The starting design was a nanobody modelled against a largely helical face of the PTS lactose/cellobiose transporter subunit IIA from Holdemania.

Target sequence: MKYTNEDLNQVAMQIILHAGNGRTILNSIFEKLDENPEHFLKEAKKEITEAHKLQTGVLQTTINDDNFHPTLLFSHAQDTLMSIYSEYHTTVNLLKLKRFLQDQPHE

Starting nanobody: EVQLVESGGGVVQPGGSLRLSCAASGFTIRNYDMYWYRQAAGIERELIASIYLLDDTDYVDSVKGRFTISRDNSENTMYLQMNSLRAEDTGLYYCASFIFDRRDPSKITRYWGQGTLVTVSS

Folding the sequences together gives this model.
């Protein structure tokens, strides 16, 4: 299957949508700090993984095409996805810090 | 100077197991999606397993339940554990990553290893 630039941009917009959904779910954790965050982390991870599956699907079709060049929007989608991965890891680390601070002895 | 080097291939009887390794240098595998492909004679390379940045995995149906992709970020090495091997698993196994160029975001560089041969025969 060959992707036109229009096709690449349509996939890129879907990748950005899934990354944005993941970000919204991660932000919900900080609006609901008294709730167990594990469900939100799982759902954000699903969105991020769906974005990676879309990217992989495009890249697999080009493995024998040394002249394949993504559109700027498709490359932007990759950068956006990397940003959301960073936000995910930061959220996990902040939750670990919160747990550590809550478990500190107060004598 | 990105290099991917596969190892662990060999000859095994049907039902046997092998563990493939993909040692990476020149980049940090933690930051990228990583893939295993295989190529049987006369056929194009087939994506068989993916491991994404958050360690979610995906597999082609023919290997689900038999193969497990994983990575050890401290060793910068990816693995493919292959169990219950069948004759149709015979082929050359490649690890891969596809990386967007930092200087030109419209370019994707495809890094491949040289492959490791797996032969499943009686």

With each chain numbered sequentially, the binder's CDR2 lay against target residues K45 to K53 and M82 to H89, and CDR1 met target H52 and T56. CDR3 and several framework residues covered the target from L59 to Q78. All structures, and all gains, losses and ties in binding, were computed rather than measured. Each variant was compared with its parent, the best design up to that point.

The first substitution, N31→F, replaced a CDR1 residue that only grazed target M82. Predicted binding remained comparable, and the parent was kept. The phenylalanine rested against target Y85, a contact that apparently added little.

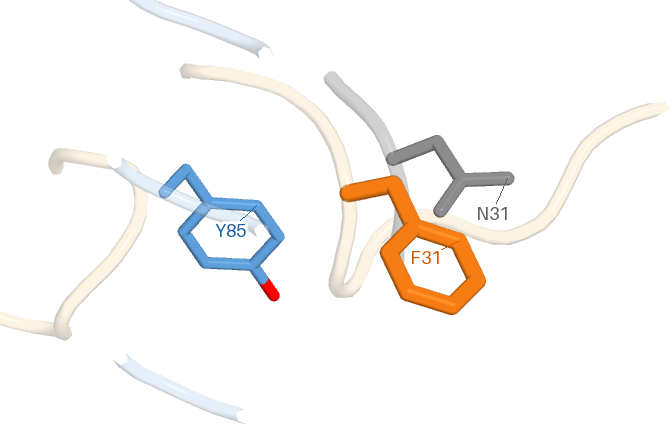
N31→F beside target Y85, with the old side chain gray, the new one orange and target residues blue. In every panel, a dashed line is a polar contact in that particular model; the discussion ignores those that don't recur across predictions.

Y35→F and F98→M were made together. Binder Y35 had touched and hydrogen-bonded to target T56, while F98 in CDR3 lay against target L59 and I63. When both entered the parent, predicted binding was greatly weakened. No reliable pose emerged, so the loss could not be assigned to either the missing hydroxyl or the missing ring.

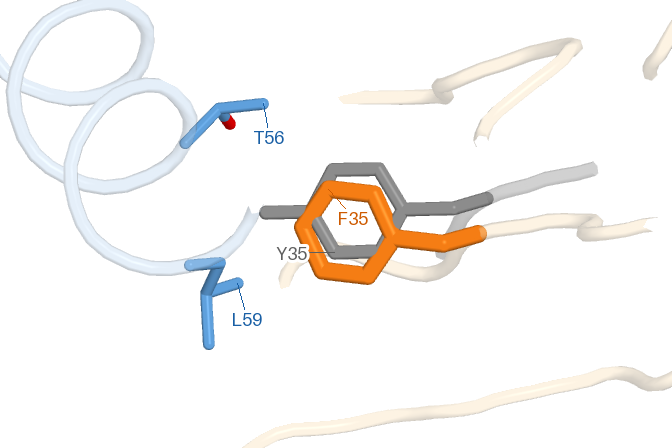
Y35→F near target T56 and L59.

L54→V shortened a CDR2 leucine nestled among target K45, I48, Y85, Y88 and H89. No real effect on affinity was expected, and leucine stayed. Valine lost H89 but kept the other neighbours and a backbone hydrogen bond to K45, which seemed sufficient.

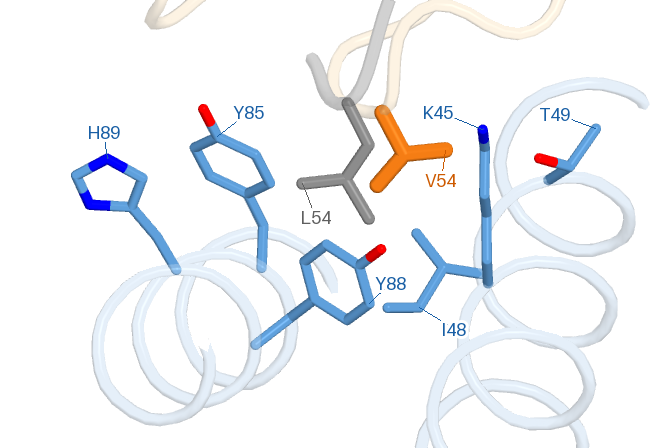
L54→V among target K45, I48, Y85, Y88 and H89.

The next variant combined L53→F with F98→Y. Binder L53 in CDR2 had touched target H52, M82 and Y85, and binder F98 had touched L59 and I63. The pair probably left the binder holding less tightly, by prediction, and was dropped. F53 exchanged target M82 for I48 and Y88, Y98 lost target I63, and other CDR3 contacts fell away. The added bulk may have unsettled the fit, though neither substitution was isolated.

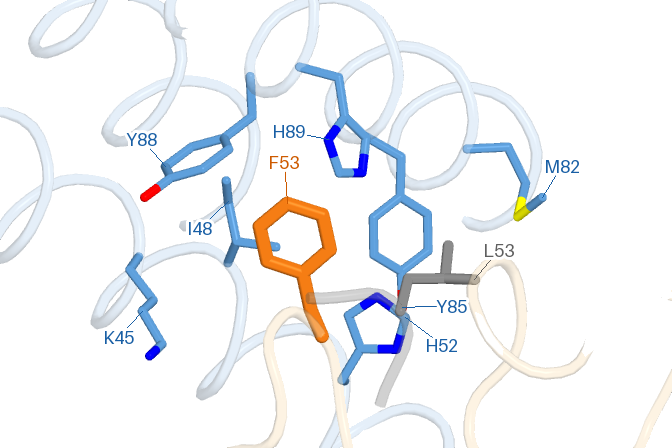
L53→F near target I48, H52, M82, Y85 and Y88.

D33→V and D56→E altered CDR1 and CDR2. Binder D33 had hydrogen-bonded to target H52, while D56 made a salt bridge to target K45 and a hydrogen bond to T49. Swapped into the parent, the pair boosted predicted binding and was carried forward. V33 still touched H52 and E56 kept the salt bridge, although both hydrogen bonds disappeared. Binder R30 gained a backbone hydrogen bond to target Y85, while L54 lost its own to K45. Removing a partly buried charge at position 33 may have helped, but the credit could not be divided.

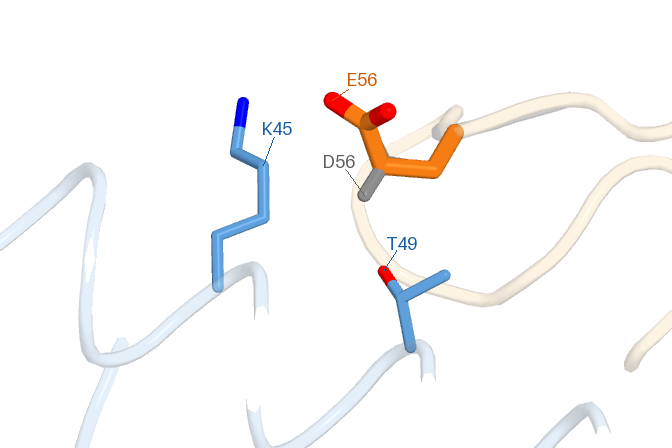
D56→E beside target K45 and T49.

E56→T then replaced the glutamate bridging to target K45. Modelled binding improved, and this variant became the parent. The threonine gave up the salt bridge but touched target K45 and T49 and restored a hydrogen bond to T49. A short, neutral side chain plausibly made that bond at a lower cost in shed water than a carboxylate would.

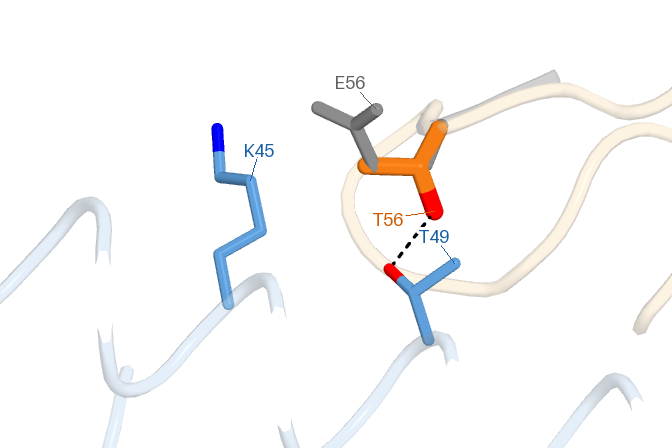
E56→T beside target K45 and T49.

L54→Y put a ring where leucine met target K45, I48, Y85, Y88 and H89. With it in the parent, computed binding was sharply weakened. Tyrosine lost H89 and hydrogen-bonded to the backbone of target Y85. The new bond presumably could not offset the awkward fit of a large, rigid side chain.

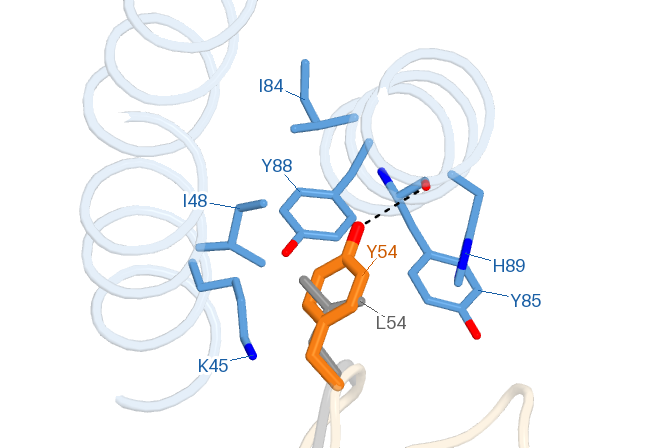
L54→Y among target K45, I48, Y85, Y88 and H89.

F100→N and R110→Q both fell in CDR3. In the parent, F100 touched target F74 and Q78, while R110 hydrogen-bonded to target T62 and lay against T62 and I63. The expected effect on affinity was negligible, and neither was retained. N100 merely brushed Q78, whereas Q110 kept I63 and the bond to the T62 backbone. A new contact between binder I108 and target L59 may have compensated.

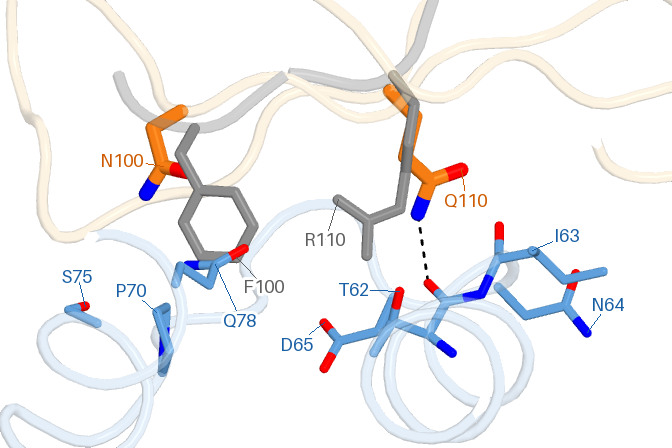
R110→Q and F100→N near target T62, I63, S75 and Q78.

S106→H changed a CDR3 serine whose backbone hydrogen-bonded to target H69. It probably tightened binding, according to the model, and was carried forward. Histidine preserved that bond, added another to the backbone of target P70, and settled against T71 and L72. The larger side chain seemed to reach surface that serine had left unused.

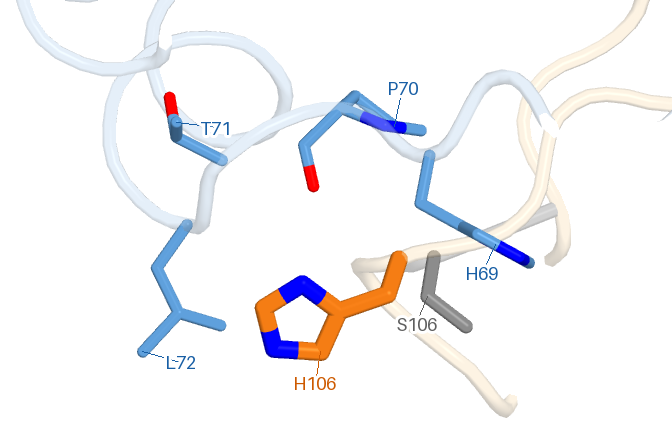
S106→H along target H69, P70, T71 and L72.

F98→M, now alone, removed the ring lying on target L59 and I63. Placed in the parent, it severely impaired predicted binding. Methionine touched both residues and Q60 too, but the binder shifted, and its Y35 lost hold of target T56. The ring therefore appeared to help seat the neighbouring residues.

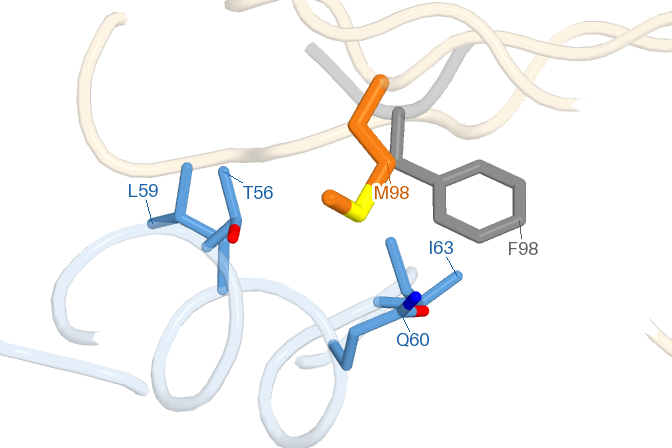
F98→M near target T56, L59, Q60 and I63, with the old binder laid onto the new pose.

Y35→K replaced the CDR1 tyrosine bonded to target T56. Predicted binding deteriorated greatly. Lysine only skimmed target T56 and Q60, and binder Y37 lost target I63 as nearby contacts rearranged. A flexible, charged chain was probably a poor substitute for a ring carrying a well-placed hydroxyl.

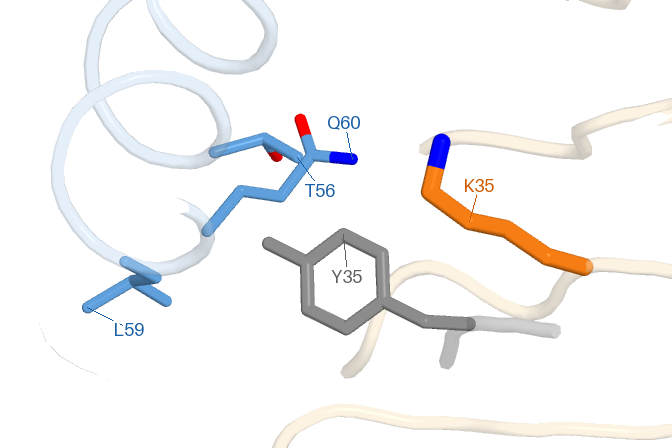
Y35→K near target T56, L59 and Q60.

L54→N and F98→H replaced the leucine beside target I48, Y85 and Y88 and the phenylalanine on target L59 and I63. When they were introduced, modelled binding was much weakened. The complex could not be placed with confidence. Polar groups may have suited these hydrophobic patches poorly, but their separate effects were unknown.

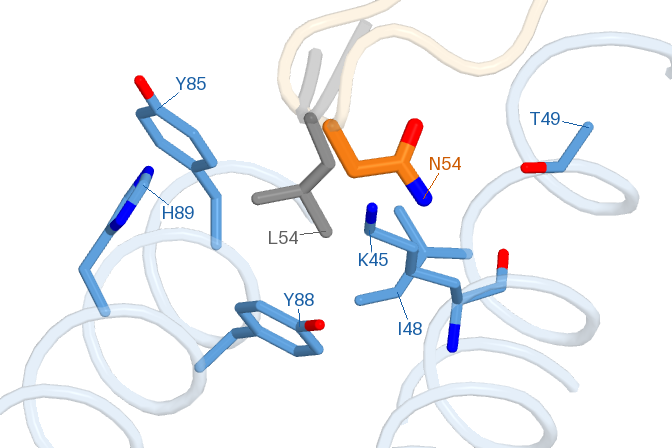
L54→N near target I48, Y85 and Y88, with the variant laid onto the parent's pose.

Y52→L exchanged a CDR2 tyrosine spanning target T49, H52 and K53. The computed effect on affinity was strongly detrimental. Leucine reached only H52, and binder F98 lost target I63, suggesting that the broad ring was needed to cover this stretch of helix.

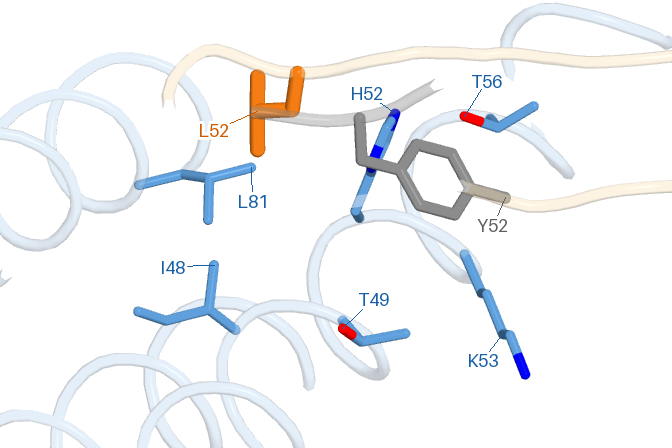
Y52→L against target T49, H52 and K53.

H106→L replaced the histidine that engaged target H69 through L72. It probably left predicted binding just as tight, and histidine stayed. Leucine lost the hydrogen bond to target P70 but kept the other contacts, implying that covering T71 and L72 mattered more than that bond.

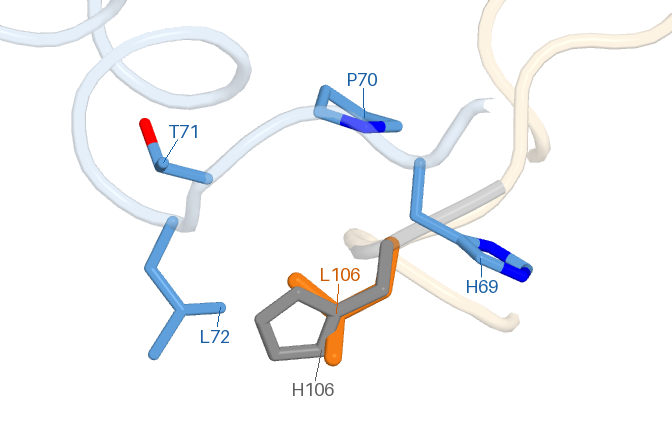
H106→L along target H69, P70, T71 and L72.

D58→K reversed the charge of a CDR2 residue lying against target K53. In the parent, the substitution badly impaired predicted binding. No dependable pose was found, although repulsion between the two lysines was a reasonable explanation.

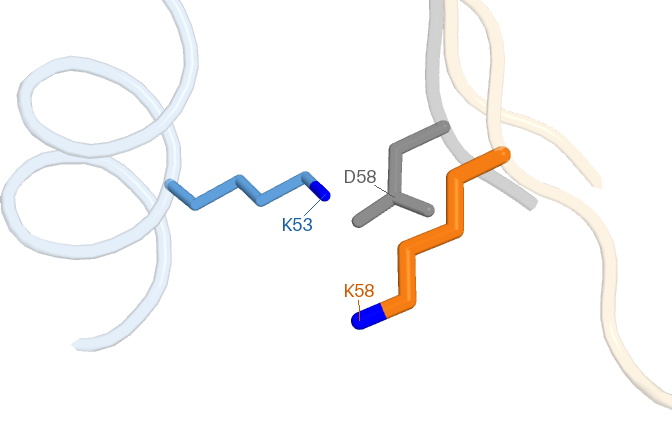
D58→K beside target K53.

L54→I moved the branch point of the leucine among target K45, I48, Y85, Y88 and H89. Computed binding remained comparable, and the parent stood. Isoleucine lost Y85 and H89, and binder V33 lost target H52. As with valine, a modest aliphatic side chain seemed adequate here.

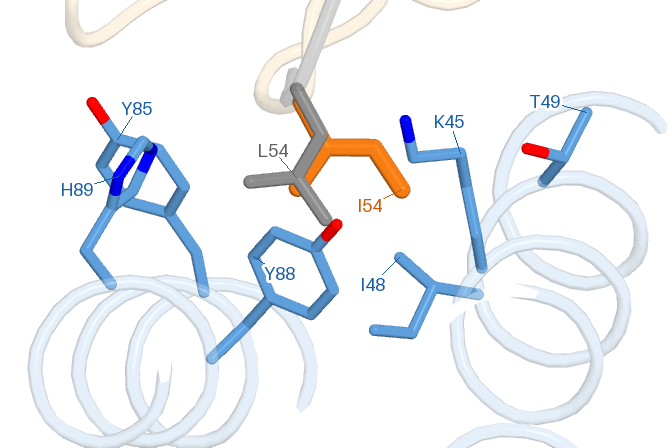
L54→I among target K45, I48, Y85, Y88 and H89.

The best design overall carried D33→V, D56→T and S106→H. Its interface was modelled with confidence, and it was predicted to bind far better than the starting nanobody.

Final nanobody: EVQLVESGGGVVQPGGSLRLSCAASGFTIRNYVMYWYRQAAGIERELIASIYLLDTTDYVDSVKGRFTISRDNSENTMYLQMNSLRAEDTGLYYCASFIFDRRDPHKITRYWGQGTLVTVSS

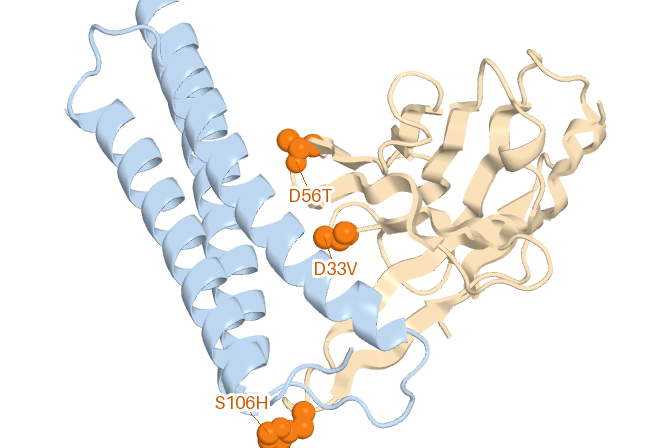
The final complex, with the target pale blue, the binder pale orange and the side chains that differ from the start as orange spheres.

Against this target, the predictions favored three aromatic anchors on the binder: Y35 bonded to target T56, Y52 across target T49, H52 and K53, and F98 on target L59 and I63. Around them, they favored a modest aliphatic residue at binder position 54, threonine at 56 to bond with target T49, and histidine or leucine at 106 to cover target T71 and L72. Valine at 33 was supported only as part of a pair, while binder positions 31, 100 and 110 tolerated the substitutions tried. The predictions argued against trading the anchors for non-aromatic chains, putting tyrosine at 54, or placing a positive charge at 58 opposite target K53.